# Side-chain swaps in a minibinder against a DUF2380 protein

The starting design was a 75-residue minibinder modelled against a DUF2380 domain-containing protein from Pseudomonadota. Nothing was assayed; all structures and effects on binding are computed predictions.

Target sequence: MATGPALADDHQVAVFGFELIDSSLEGSMMGKDEAQQARLARMAPQLREAIADLGGYEIVDVARVQPKADASNLQSCGNCALTFAREVGADIAVVGTVQKVSNLILNINAYAFDVETGKPLARGSADIRSNTDESWERGLRYLFKNTLMKQLEAAR

Starting binder: SRFMSLLREYKEKGDTILVDNVRNVLPILKMLASKYESPEAREEYLVQAAEEMREEYKDLVRRLTGEEGGEGANQ

The predicted pose of the binder on its target:
Amino acid sequence: MATGPALADDHQVAVFGFELIDSSLEGSMMGKDEAQQARLARMAPQLREAIADLGGYEIVDVARVQPKADASNLQSCGNCALTFAREVGADIAVVGTVQKVSNLILNINAYAFDVETGKPLARGSADIRSNTDESWERGLRYLFKNTLMKQLEAAR
Amino acid sequence: SRFMSLLREYKEKGDTILVDNVRNVLPILKMLASKYESPEAREEYLVQAAEEMREEYKDLVRRLTGEEGGEGANQ
């Protein structure tokens, strides 16, 4: 006998690791920036926590498919993020990027899709004006609160 | 436009790597500028972005050529 209908009603959300699109001169002229890589790695966990805090969403573990996503370019692979999300039983797929033009010009983007239909559910963007742990964290928080949260709630 | 005049100035000074990079990211910069309501604010954004990229470019060149004093453009 099922006694927990709230879990049966929750949307299953796959949030993939964020991808860096580095168009900066620094990126082309210097080696890998470990602090920047750590910032990138913290973005999906931060977004997962924020979505989970809304209620009505359950975060699906993407570990099984994340290596395939890492080997792909999610921004140009067509529907591969939807395919990976389906493999892990998600009905919503979330992908994101950080576009770096310089250490003073960065832009965070995130997109949510209905896995079954491929239709966009939400899109958010935030500009950040420094390349620091704080600016990336606050930028993603701003993006979520001012765009994704509202659009996800409106789509229900 | 002020932005195009600035790029010409950079090109005349021989900063072709900078100019090429600014042109390469120009679609991104225009997208970021589009949130400003007036053409003047959008233009100012592009000009400021180019100037900031130029300052970063100068720093990168200095760091990569620091043993040499970072400057060899003498005709």

The binder's second helix lay against the target's strand residues Q99, V101, I105 and N107, with a salt bridge to D127. Its third helix covered the target's S102–L104 turn and the helical patch from L25 to M30. Each candidate was compared with the parent sequence, the best design up to that point.

## E56K and L64N

In the binder's third helix, E56 touched target S102 and hydrogen-bonded to the N103 backbone, close to the like-charged E26, while L64 rested on target M29 and M30. With both swapped, the predicted interaction was greatly weakened. No reliable pose emerged, and the two effects could not be separated.

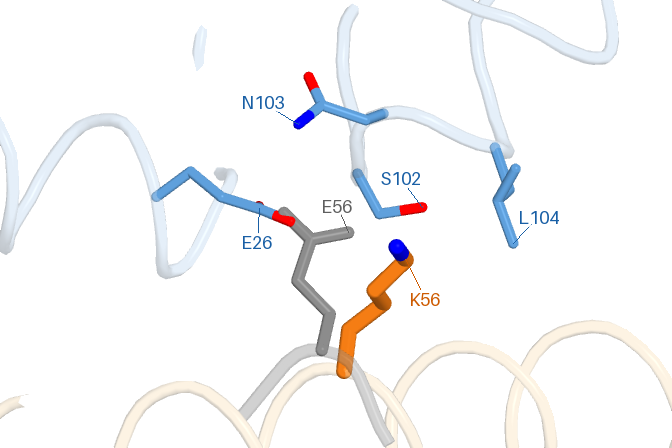
E56K near target E26, S102 and N103, with the old side chain gray, the new one orange and target residues blue. Throughout, dashed lines are the polar contacts of just the one model drawn; the text goes by what most predictions agree on, which may be fewer bonds.

## L32F

Binder L32, in the second helix, leaned on target N107. Taken alone, L32F was predicted to bind less tightly than the parent sequence. The ring added target I105, but binder I28 and L29 lost their strand contacts, so the extra bulk may have displaced useful packing.

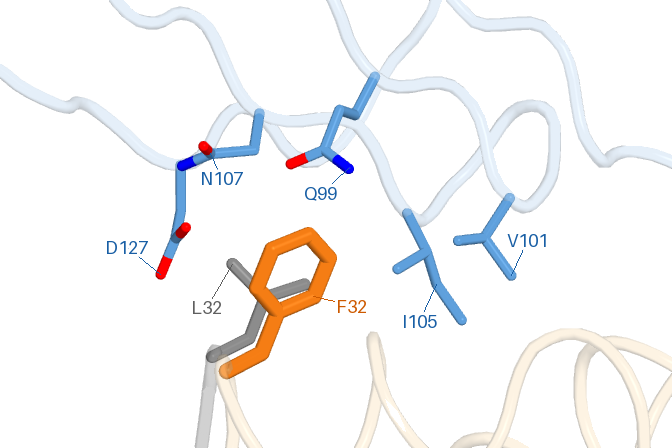
L32F beside target I105 and N107.

## L29I and E56V

Binder L29 lay against target I105, and E56 held the turn. Set against the parent sequence, this candidate's computed binding was far inferior. It had no dependable pose. Valine cannot make glutamate's side-chain hydrogen bonds, a possible cause, although L29I may have contributed.

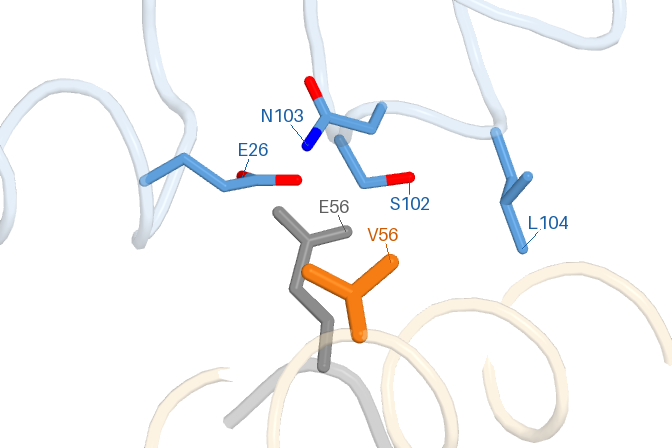
E56V near target S102 and N103.

## L32E and K35R

Binder L32 touched target N107, and K35, further along the helix, paired with target D127. The candidate lost much of its predicted affinity. R35 kept the salt bridge and hydrogen-bonded to target S125. E32 bonded to N107 but brought a negative charge near D127, which plausibly outweighed the new bonds.

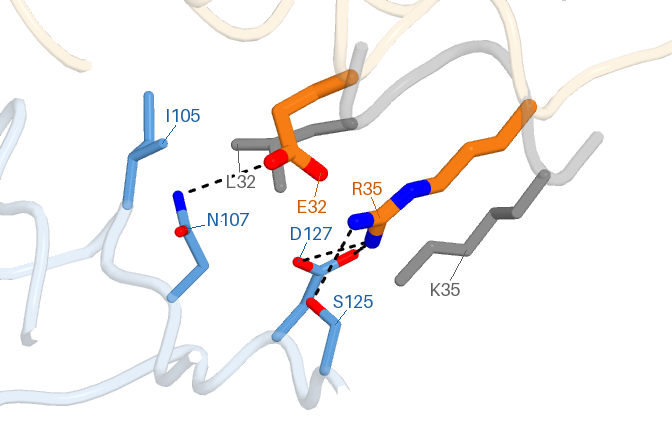
L32E and K35R with target N107, S125 and D127.

## I28N

Binder I28 covered target Q99 and V101. With asparagine there, the binder was predicted to engage the target far less readily. No trustworthy pose was found; a polar amide was probably a poor cover for the valine.

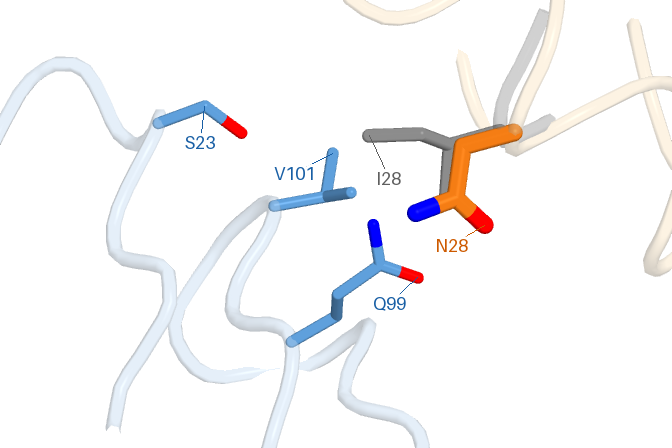
I28N near target Q99 and V101.

## K35F

Binder K35 supplied the positive partner for target D127. Swapping it for phenylalanine would probably compromise binding severely. The model could not settle on a pose, and since a neutral ring forms no salt bridge, the charge pair likely mattered.

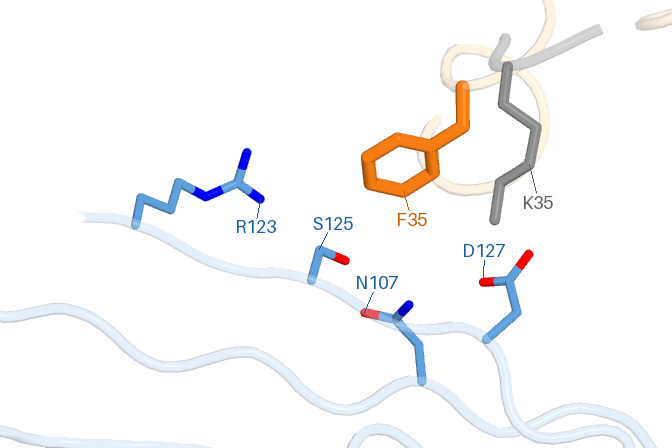
K35F near target S125 and D127.

## E56N

Binder E56 bonded to the target's N103 backbone despite the nearby acid E26. In the E56N candidate, the modelled interaction was much weaker. N56 hydrogen-bonded to E26 instead, and binder R63 lost its salt bridge to that residue. Relieving the repulsion apparently did not repay losing the turn.

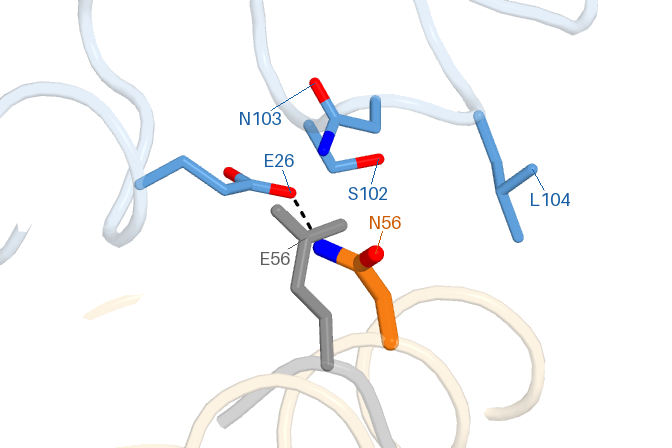
E56N between target E26 and N103.

## L32V and L64M

Binder L32 met target N107, and L64 spanned target M29 and M30. This candidate was expected to bind far less tightly. V32 touched D127 instead of N107, and M64 retained only M29. Thinner packing at either end of the interface could have been responsible.

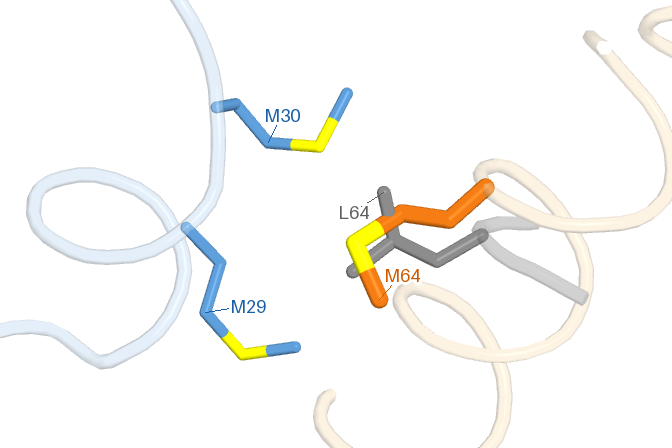
L64M beside target M29 and M30.

## E56K

Here only binder E56, the contact with the target's turn, was swapped. Predicted binding was far inferior to that of the parent sequence, with no credible pose. Lysine might have complemented target E26, but it cannot accept a backbone hydrogen bond. It was damaging even without L64N.

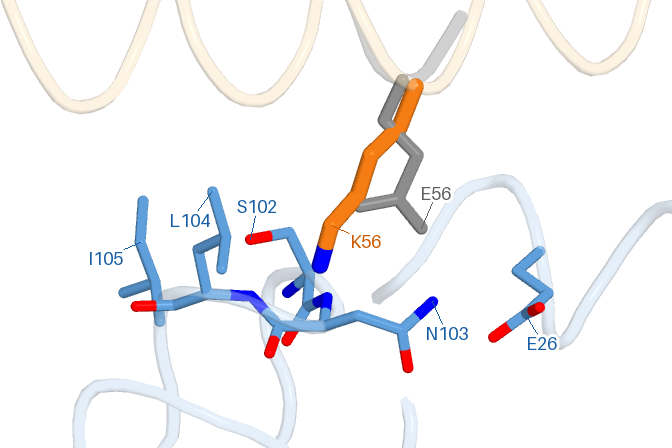
E56K laid onto the earlier design's pose, near target E26, S102 and N103.

## E52I

Binder E52, in the third helix, rested its acidic side chain on target L104. The E52I candidate gained predicted affinity and became the parent sequence. Isoleucine contacted both L104 and I105, a nonpolar surface that presumably suited it better than a carboxylate. Binder E56 also gained a hydrogen bond to target S102 and no longer sat close to E26.

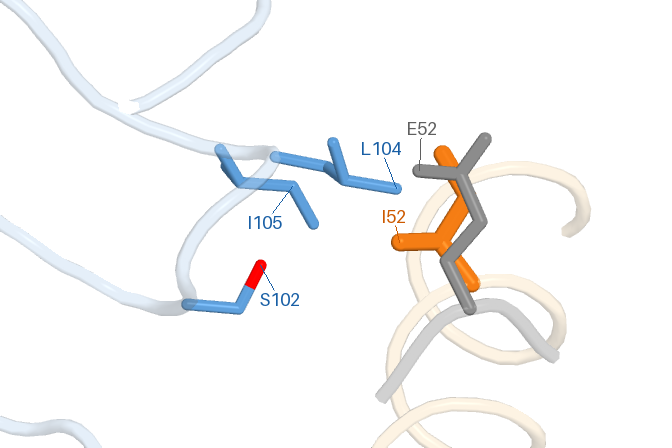
E52I against target L104 and I105.

## E56N, with I52 in place

Binder E56 now hydrogen-bonded to target S102 and the backbones of N103 and L104. Carrying asparagine instead, the binder was expected to bind far less readily. N56 again turned to target E26, and R63's salt bridge disappeared, suggesting that better packing nearby could not replace the glutamate.

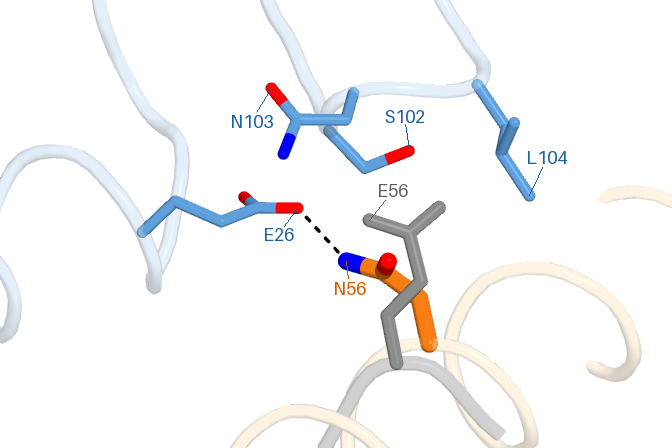
E56N with target E26 and S102–L104.

## I17F and L60I

Binder I17 touched target L25 from the second helix, while L60, in the third, covered target L25, E26, M29 and M30. Together, the swaps would probably compromise binding. F17 only grazed L25, I60 missed M30, and binder E56 lost its bonds to target S102 and L104 while gaining one to N103. Neither swap could be singled out.

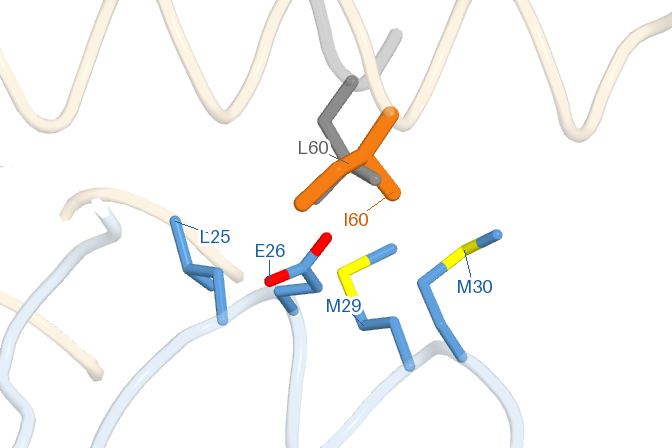
L60I facing target L25, E26, M29 and M30.

## L60Y

Binder L60 sat in the middle of the target's helical patch. With tyrosine, the computed interaction was sharply weakened. Y60 reached target M29 and M30 but left L25 and E26, as though the ring were too large for the site.

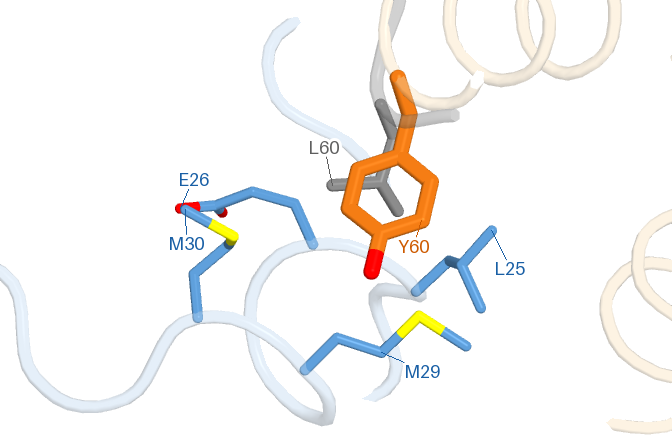
L60Y facing target L25, E26, M29 and M30.

## I52M

Binder I52 lay on target L104 and I105. By prediction, I52M may well bind as tightly as the parent sequence, which was retained. M52 kept only I105, which binder M53 now also touched. Nonpolar character seemed to matter more here than exact shape.

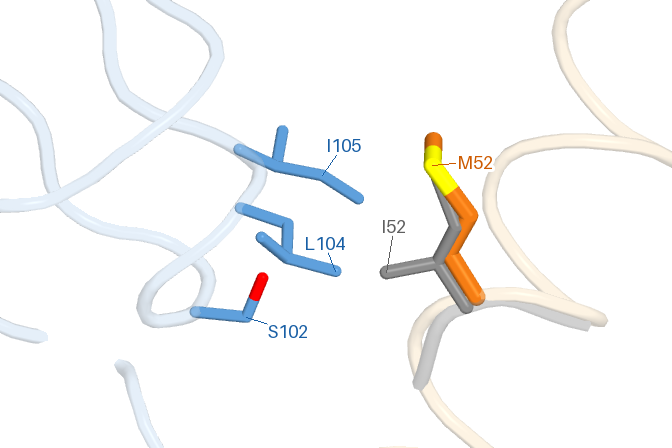
I52M beside target L104 and I105.

## E56S

Binder E56 was anchored to the target's S102–L104 turn. With serine, modelled binding was far inferior. S56 merely brushed target E26, S102 and L104, and R63 lost its salt bridge. Serine was probably too short to stand in for the carboxylate.

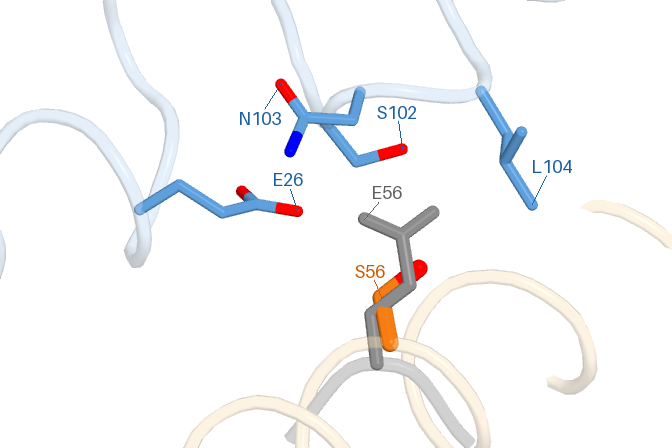
E56S near target E26, S102 and L104.

## M53I and L60I

Binder M53 touched target V101, and L60 covered the helical patch. The candidate gained predicted affinity and became the parent sequence. Both isoleucines kept their predecessors' partners. Binder Y57 added target M29 and binder L29 moved from V101 to I105, while the I17 contact with target L25 and the E56 bond to L104 lapsed. The branched side chains may have seated the helix more snugly, but neither was tested alone.

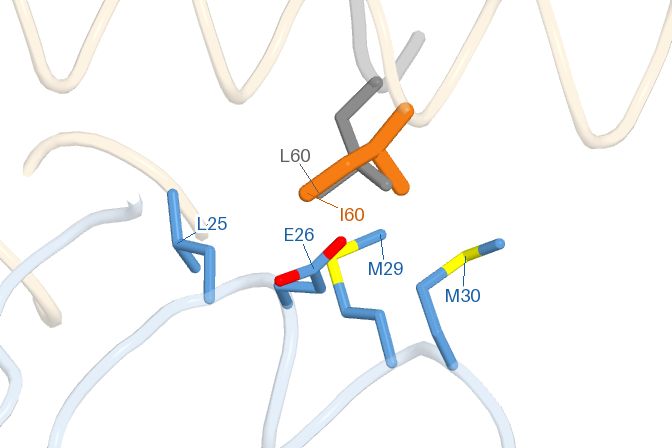
L60I against target L25, E26, M29 and M30.

## L29M and Y57T

Binder L29 contacted target I105, and Y57 lay across target L25 and M29. After both swaps, the binder was predicted to bind much less readily. The new methionine scarcely reached target V101, T57 kept only L25, and binder I60 lost target M29. Reduced nonpolar coverage under either helix was a plausible cause.

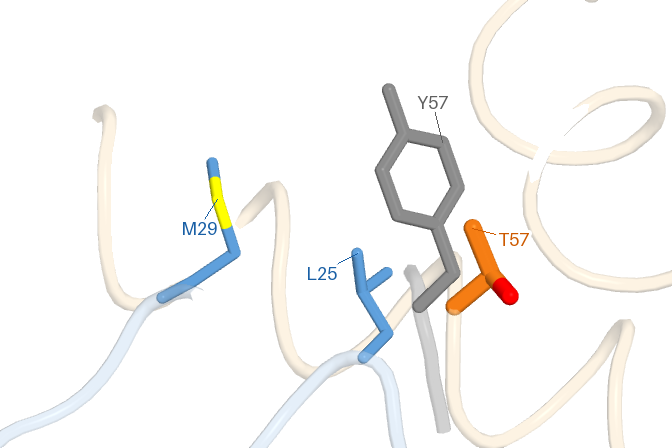
Y57T beside target L25 and M29.

## L32Y

Binder L32 still rested on target N107. Tyrosine there would probably leave binding about unchanged, and the parent sequence stayed. Y32 contacted target I105 and N107 and hydrogen-bonded to Q99, while binder I28 lost V101 and L29 lost I105. The hydroxyl may have offset the crowding also seen with phenylalanine, although that was tested in a different parent.

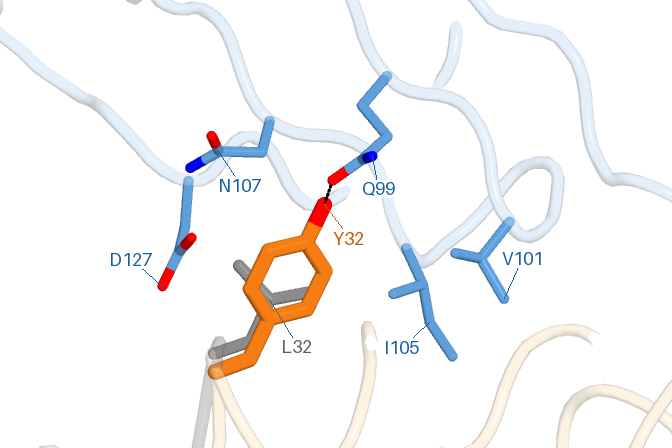
L32Y with target Q99, I105 and N107.

## L18R and L32F

Binder L18 lay at the fringe of target L25, and L32 touched target N107. In this candidate, the predicted interaction was greatly weakened. R18 found no lasting partner, and F32 spread over target Q99, V101, I105 and N107. Binder N21 lost its bond to the target's S23 backbone, and Y57 lost target M29. The ring may have shifted the helix, but L18R could share the responsibility.

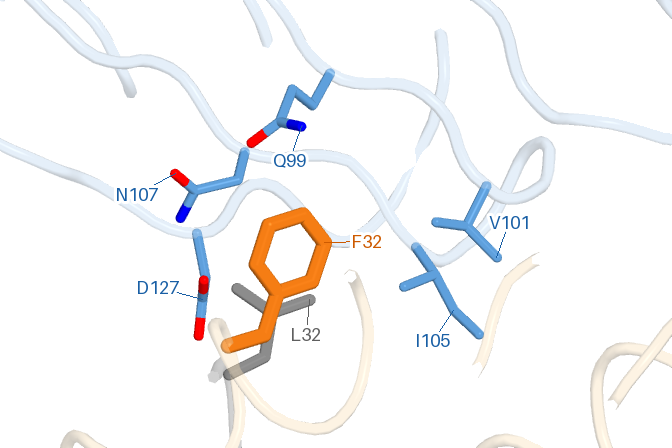
L32F over target Q99, V101, I105 and N107.

## The final design

The best design carried E52I, M53I and L60I. It was predicted to bind far better than the starting design, with a confidently modelled interface.

Final binder: SRFMSLLREYKEKGDTILVDNVRNVLPILKMLASKYESPEAREEYLVQAAEIIREEYKDIVRRLTGEEGGEGANQ

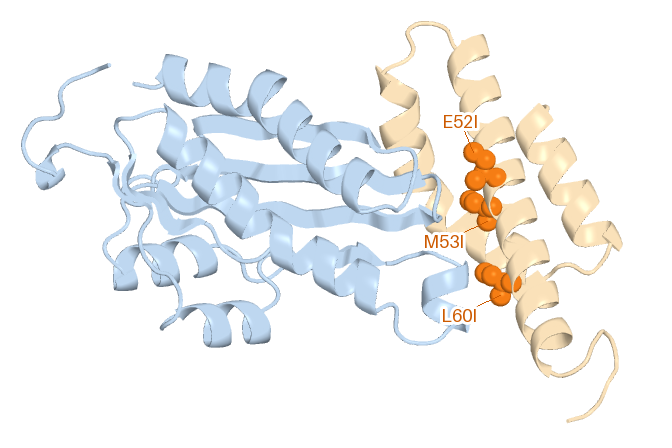
The final complex, with the target pale blue, the binder pale orange and side chains differing from the start as orange spheres.

## What the target wants

The predictions favored aliphatic side chains over the target's nonpolar patches. Binder position 52 preferred isoleucine or methionine to glutamate against target L104 and I105, and position 28 preferred isoleucine to asparagine over V101. Isoleucines at 53 and 60 helped as a pair, while Y57 and L64 completed the cover of the target's helical patch.

Among polar contacts, the predictions favored glutamate at binder position 56 for the target's turn, despite the neighboring E26; lysine, asparagine and serine each cost heavily. A positive charge at 35 facing target D127 also appeared important. The final model retained binder N21's bond to the S23 backbone and R63's bridge to E26.

Large rings were best avoided, with tyrosine at 60 and phenylalanine at 32 or 35 all disfavored. Position 32 tolerated tyrosine, but nothing tried there surpassed leucine, and an acid so near target D127 looked unpromising.